# Design review: a minibinder for a TonB-dependent receptor

The starting design is a 68-residue minibinder that lays one strand and one helix against a TonB-dependent receptor from Methyloradius palustris, possibly a single domain of that protein. Every structure and every change in binding described here is a computed prediction, with no measurement behind it.

Target: MGMTARLPQHLVWRHSLLLNDFRLENDPTFGNNHLPGIQRTLLRGELLYRNNGFYAGPTFEVSPQSYAVDFAQTLYVDSYTIVGLKVGQQYDEHLSWFVEGRNLANKKYAAGTDVLKVYDPTSDRPFYPGDGVSVYAGVQYRY

Starting binder: LEFPKPIGDSFLVILIYPSFDEDSGEYDLNIAAEFVRNPSMIPDFLKRRRAELIEPMEDHARFLKESN

The two are predicted to dock like this:
């Protein structure tokens, strides 16, 4: 689900939102527990100043709710917020460029997990780390 | 064109590709680069990286068109 809003002062807000609430239904062992390994909320957003072919502003990715890695609900993935920055420009009728940084604080977070029945701390290592700081850049030339 | 560094610390990928802009009927030459520290080890790593290289360029082009 995505949305764009034009705001005063040459500002543009954009976001995408994913929501889910997947659960077991009367499981003999785990009742109505949330399905493990599934992020319940993910928000990606940006607030950009845009004027005369130039734009710049912050970006965000937010996972505001923890979620379990196992059906028994004994280990959780922590919530996280990572921030970034975009800048770009239509320099002339031919040339444009952009630079985007993501996870600028180089935050360590879990981007995904294994799915377990019951977490065993002696043998299970279920967290998959997300990317550290990353930079994307591009140049486009129209001829 | 560079290959990614060994998995673990970081990698750099550069992609050079042409594209056709249906709106203007003209061709674009694109240079896109990605540098990532501590890359994710999730399945479909290479497929994910290619999408993440092209998607920012496409979003850039769309955003510029909408800024009129």
């Amino acid at each position: 689900m995505g949305m764009t809003a034009r705001l005063p002062q040459h500002l543009v807000w954009r976001h995408s939102l994913l929501l889910n609430d997947f659960r077991l239904e009367n499981d003999p062992t785990f009742g109505n527990n949330h399905l493990p390994g599934i992020q319940r909320t993910l928000l990606r957003g940006e607030l950009l100043y845009r004027n005369n072919g130039f734009y710049a502003g912050p970006t965000f990715e937010v996972s505001p709710q923890s979620y379990a890695v196992d059906f028994a609900q004994t280990l959780y993935v922590d919530s996280y917020t990572i921030v970034g920055l975009k800048v770009g420009q239509q320099y002339d009728e031919h040339l444009s460029w952009f630079v985007e940084g993501r996870n600028l604080a180089n935050k360590k977070y879990a981007a995904g997990t294994d799915v377990l029945k019951v977490y065993d701390p002696t043998s299970d290592r279920p967290f998959y780390p997300g990317d550290g700081v990353s930079v994307y850049a591009g140049v486009q030339y129209r001829y | 064109l560079e290959f990614p560094k060994p998995i673990g610390d970081s990698f750099l990928v550069i992609l050079i590709y042409p594209s056709f802009d249906e709106d203007s009927g003209e061709y674009d030459l694109n240079i896109a680069a990605e540098f990532v520290r501590n890359p994710s080890m999730i399945p479909d790593f290479l497929k994910r990286r290619r999408a993440e290289l092209i998607e920012p360029m496409e979003d850039h082009a769309r955003f510029l068109k909408e800024s009129n």

The binder's second strand, from Tyr27 to Arg37, pairs backbone to backbone with the target between Gly132 and Tyr143. Binder Asp21, Glu26 and Asp28 form salt bridges with target Arg142. The helix runs from target Asp131, past Tyr136 and Phe98, to a patch around target Tyr55, where binder His60, Phe63 and Leu64 settle.

Each variant is built on and compared with the template, meaning the best design so far. All mutations are in the binder.

## 1. S67D

S67D, compared with the template, produces roughly equivalent predicted binding. Ser67, in the binder's tail, rests against target Arg50. Aspartate keeps that contact, adds a salt bridge and hydrogen-bonds to the backbone of target Gly53. Elsewhere, the binder's Arg48 and Glu52 lose their bonds to target Asp131 and Tyr136, which may cancel the gain. The template stays.

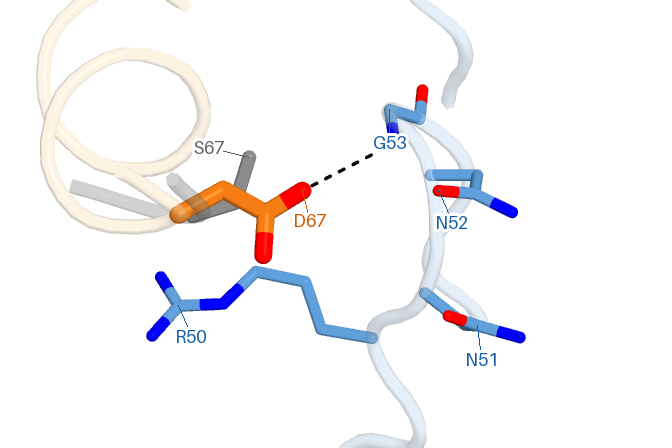
S67D near target Arg50 and Gly53, with the old side chain gray, the new one orange and target residues blue. In every panel, a dashed line is a polar contact in that particular model; the discussion ignores those that don't recur across predictions.

## 2. L64Q

Applied to the template, L64Q strongly disfavors predicted binding. Leu64 lies against target Tyr55 and Gln90, whereas the glutamine variant yields no reliable complex. A polar amide is probably a poor substitute for leucine's hydrocarbon against the tyrosine ring. Leucine stays.

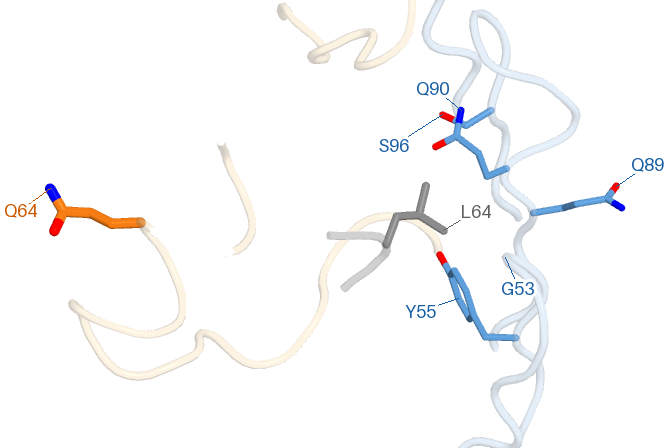
L64Q overlaid on the template's pose, near target Tyr55 and Gln90.

## 3. E26Y + D28L + A33H

With E26Y + D28L + A33H, binding is expected to fall far below the template's, and the binder's position becomes uncertain. The first two mutations remove salt bridges to target Arg142. The third puts a bulky ring where alanine pairs with the backbone of target Ala137. Lost attraction or crowding could be responsible, and the set is dropped.

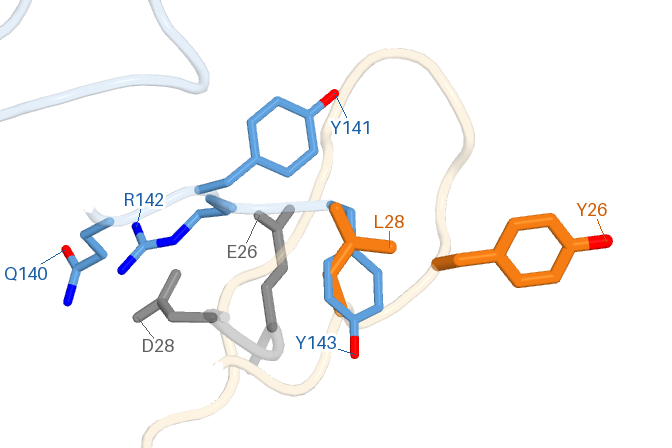
D28L and E26Y overlaid on the template's pose, near target Gln140 and Arg142.

## 4. I31Y + R48S + N68D

I31Y + R48S + N68D produces much looser predicted binding, with no dependable model of the complex. In the template, Ile31 pairs with target Val139, Arg48 forms a salt bridge with target Asp131, and Asn68 has no lasting contact. Tyrosine might disturb the strand, but no single mutation can be blamed. None is kept.

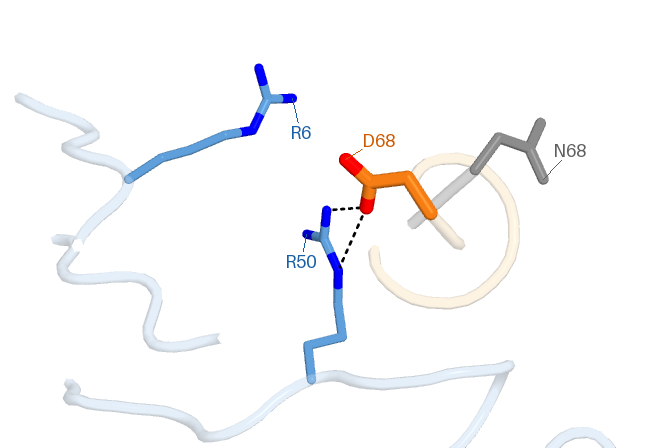
N68D with target Arg6 and Arg50.

## 5. Y27L + M57W + L64Q

Y27L + M57W + L64Q heavily disfavors predicted binding and leaves the docking unresolved. Binder Tyr27 normally touches target Tyr143, and Met57 fits against target Phe98, Gly138 and Val139. Since L64Q is damaging alone, this rejected variant says little about the other two positions.

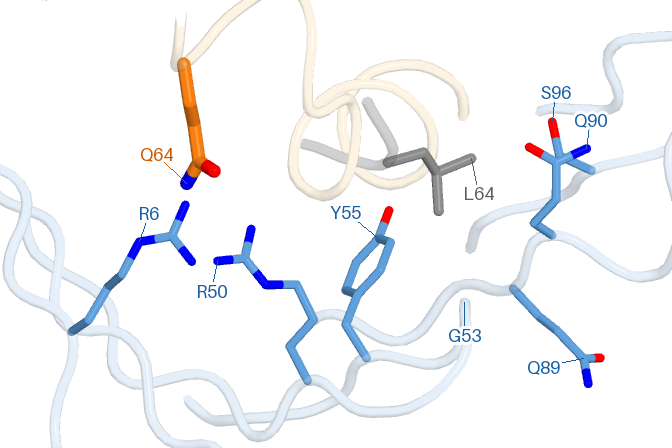
L64Q overlaid on the template's pose, near target Tyr55, Gln89 and Gln90.

## 6. R37K + E66P

With R37K + E66P, binding is expected to decrease sharply, and no trustworthy arrangement emerges. Arg37 pairs with the backbone of target Gly132 and Val133, while Glu66 makes a backbone hydrogen bond to target Arg6. Lysine preserves the charge, so proline's constraint on the tail is a plausible but untested cause. Both are discarded.

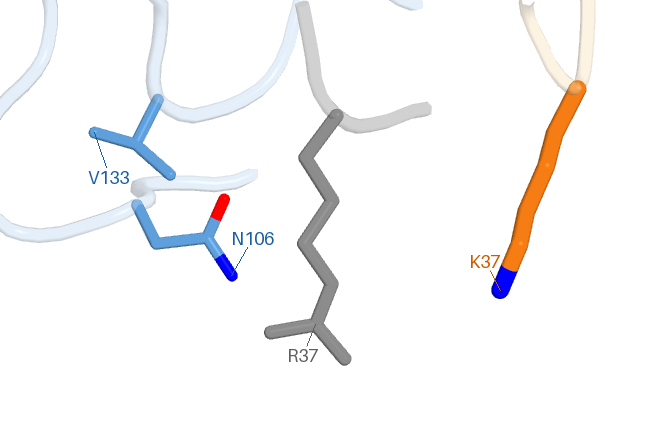
R37K overlaid on the template's pose, near target Asn106 and Val133.

## 7. D21S + D59E

D21S + D59E produces looser predicted binding than the template. Serine gives up Asp21's salt bridge to target Arg142. On the helix, Asp59 bridges target Arg14 and Lys86, but the longer glutamate holds only Arg14 and remains near the like-charged target Glu46. New contacts from the binder's N-terminus to target Lys108 and Tyr109 apparently do not compensate. The template is unchanged.

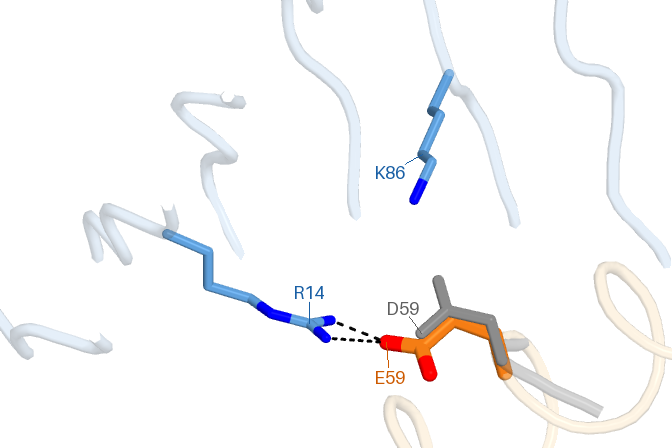
D59E with target Arg14 and Lys86.

## 8. P56A

Applied to the template, P56A favors predicted binding. Pro56 sits within the helix against target Phe98 and Tyr136. Alanine keeps the Phe98 contact, and binder Leu53 now meets Tyr136. Alanine also restores a backbone NH, so a more regular helix may explain the gain, which comes despite losing the salt bridge from binder Arg48 to target Asp131. This variant becomes the template.

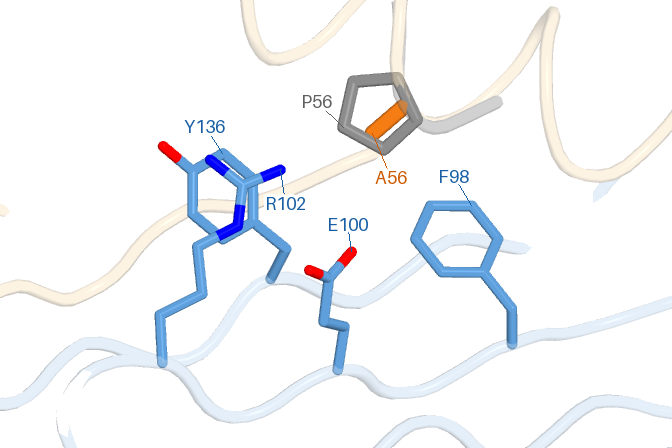
P56A with target Phe98 and Tyr136.

## 9. D28R + E52R

With D28R + E52R, binding is expected to increase. Arg28 still lies along target Gln140 and Arg142, though without the salt bridge. Arg52 keeps the hydrogen bond to target Tyr136, leans on its ring and gains a salt bridge to target Asp131, while approaching the positive target Arg102. The contacts suggest position 52 as the source of the gain, but neither mutation is isolated. Both enter the template.

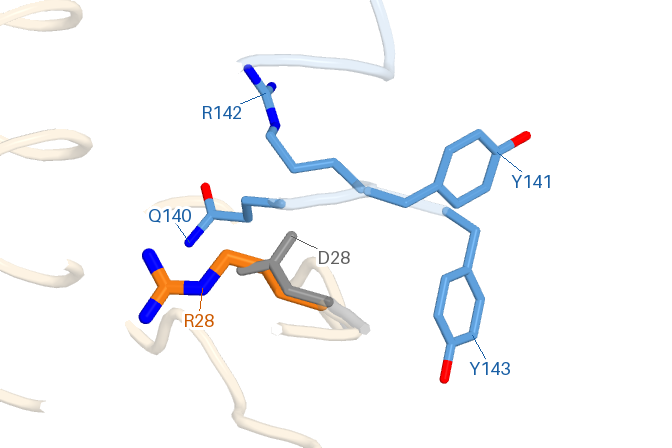
D28R with target Gln140 and Arg142.

## 10. E34L

E34L produces far looser predicted binding, and the complex can no longer be modelled with confidence. Glu34 touches and hydrogen-bonds to target Tyr136, close to the like-charged target Asp131. Leucine removes both the charge and the hydrogen bond, and in this template the trade appears costly. It is not adopted.

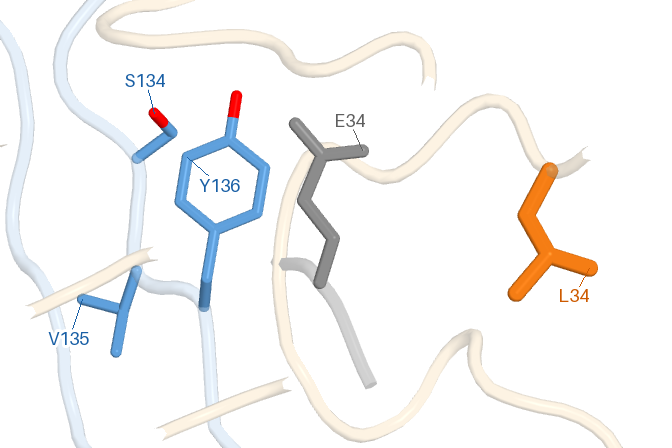
E34L overlaid on the template's pose, near target Ser134 and Tyr136.

## 11. R37L

R37L is essentially binding-neutral in the prediction. Leucine keeps the backbone pairing with target Gly132 and Val133 and the side-chain contact with Val133, while binder Asn38 also pairs with Gly132. The position seems not to need a charge. The template retains arginine.

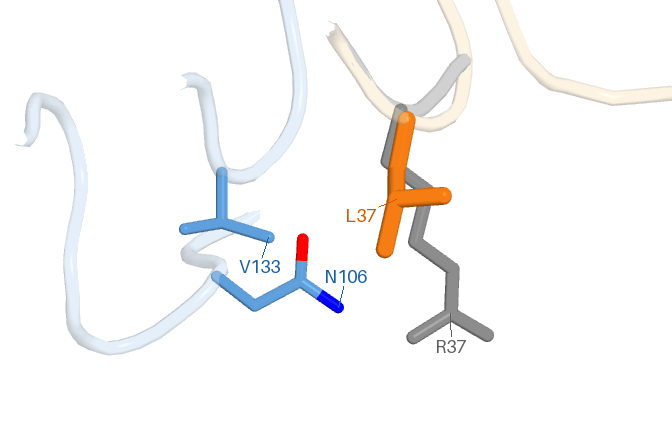
R37L with target Asn106 and Val133.

## 12. E26K + S67D

With E26K + S67D, binding is expected to stay about level. Lys26 exchanges a salt bridge with target Arg142 for simple contact with Arg142 and Tyr143. Asp67 stays against target Arg50 and adds hydrogen bonds to the backbone of target Asn52 and Gly53. The bridge at position 26 looks dispensable, unless Asp67 masks its loss. Neither mutation is carried forward.

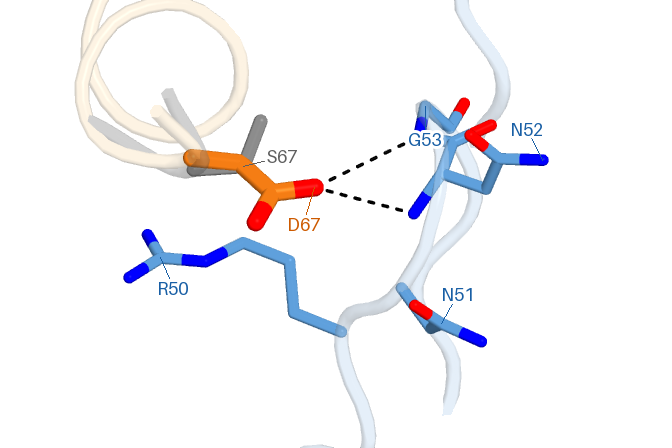
S67D with target Arg50, Asn52 and Gly53.

## 13. E34L + R52E + S67D

E34L + R52E + S67D produces tighter predicted binding and becomes the template. Leu34 rests on target Tyr136, with no negative charge beside target Asp131. The restored Glu52 gives up the Asp131 salt bridge and the close approach to target Arg102, but still hydrogen-bonds to Tyr136. Asp67 only grazes target Arg6.

The contrast with variant 10 shows that the effect of Leu34 depends on its background. Perhaps the Tyr136 region needs a glutamate at either 34 or 52, although a contribution from Asp67 cannot be excluded.

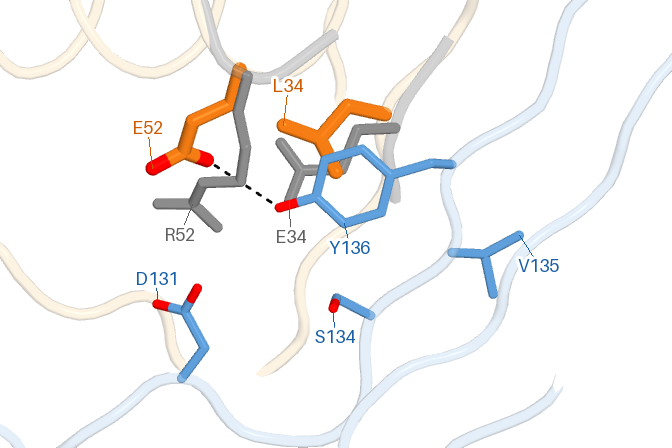
E34L and R52E with target Asp131 and Tyr136.

## 14. A32E

Applied to the template, A32E strongly disfavors predicted binding. Ala32 lightly brushes target Ala137 and Gly138. Glutamate holds no stable contact, and the binder docks differently. A larger, charged side chain probably cannot fit within the paired strand's original arrangement, so alanine stays.

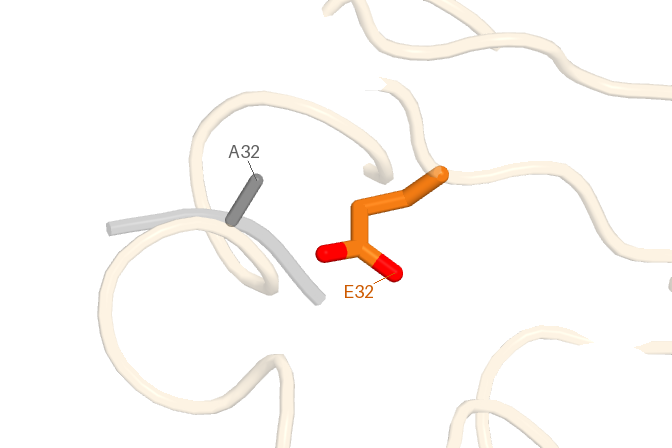
A32E, with the earlier binder overlaid on the variant's pose and no target residue near enough to draw.

## 15. L29A

With L29A, binding is expected to drop steeply, with no credible docked structure. Leu29 pairs with target Tyr141 through backbone atoms that alanine also has, so the contacts do not explain the loss. Leucine may support the strand or the binder's own fold, and it is retained.

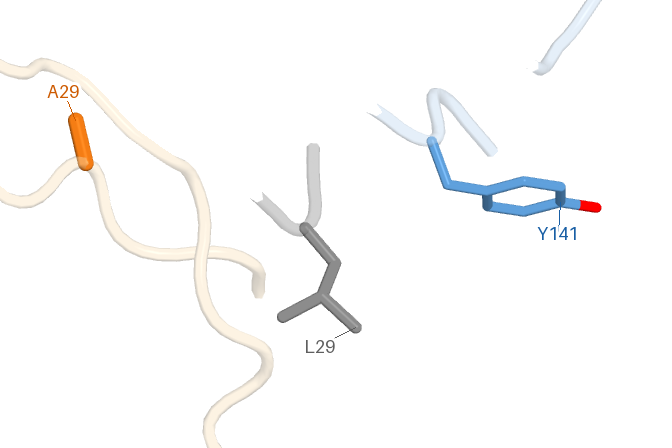
L29A overlaid on the template's pose, near target Tyr141.

## 16. F35V + L64F

F35V + L64F produces much looser predicted binding. Val35 keeps the backbone pairing with target Val135, and Phe64 touches the same target residues as leucine: Gly53, Tyr55, Gln89 and Gln90. However, binder Leu53 leaves target Tyr136 and binder Phe63 leaves target Val12. The helix may be seated less well through either mutation, and both are dropped.

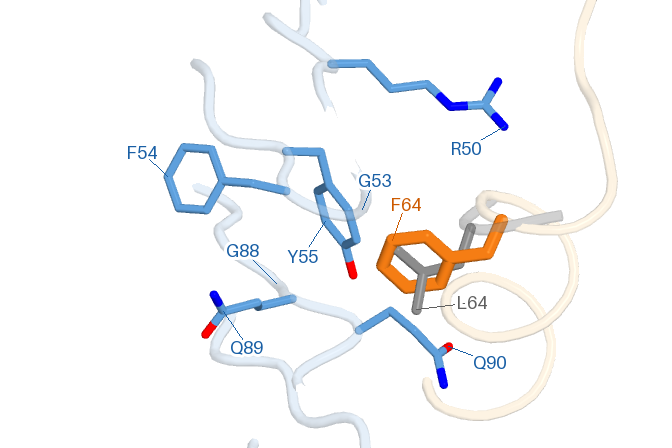
L64F with target Gly53, Tyr55, Gln89 and Gln90.

## 17. P39S + R49W + L64F

P39S + R49W + L64F greatly disfavors predicted binding. Ser39 loses proline's faint contact with target Asp131, and Trp49 loses arginine's salt bridge to it. Binder Ser40 also lets go of the target loop from Pro129 to Asp131. Phe64 leaves target Tyr55 and touches Gln90 and Ser96. Both ends of the helix's footprint change, so the cause is unresolved. The template stands.

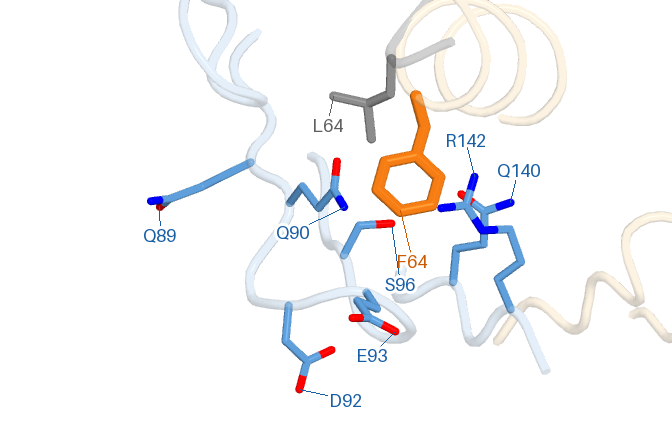
L64F with target Gln89, Gln90 and Ser96.

## The best design and what the target wants

The best design is variant 13, which differs from the start by D28R + E34L + P56A + S67D. Its interface is confidently modelled, and it is predicted to bind far better than the starting design.

Final binder: LEFPKPIGDSFLVILIYPSFDEDSGEYRLNIAALFVRNPSMIPDFLKRRRAELIEAMEDHARFLKEDN

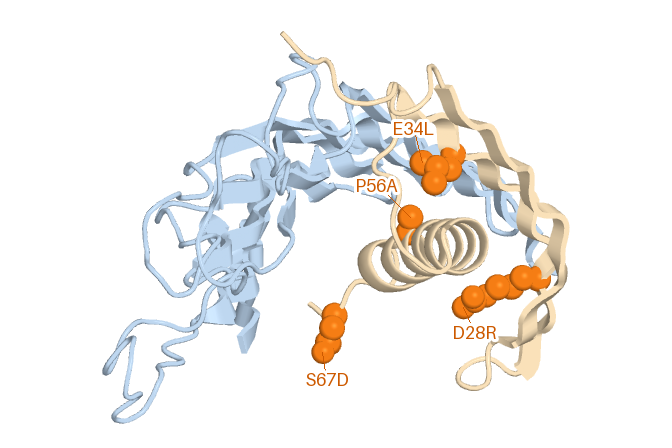
The final complex, with the target pale blue, the binder pale orange and side chains that differ from the start as orange spheres.

The predictions favor a binder strand that stays paired with the target from Gly132 to Tyr143, with leucine at 29 and a small residue at 32. Position 37 accepts arginine or leucine. Acids at 26 and 28 appear optional, even beside target Arg142.

On the helix, the predictions favor alanine over proline at 56 and leucine at 64. Met57, His60 and Phe63 complete the surface against target Phe98 and Tyr55, though none is tested alone. Asp59 reaches both target Arg14 and Lys86, while Arg49 and Ser40 hold target Asp131. Around target Tyr136, the favored arrangement combines nonpolar Leu34 and Leu53 with hydrogen-bonding Glu52, so positions 34 and 52 are best designed together.

The predictions argue against glutamine at 64, glutamate at 32, alanine at 29, and Leu34 together with Arg52. Phenylalanine at 64 is also suspect, although it appears only alongside other mutations.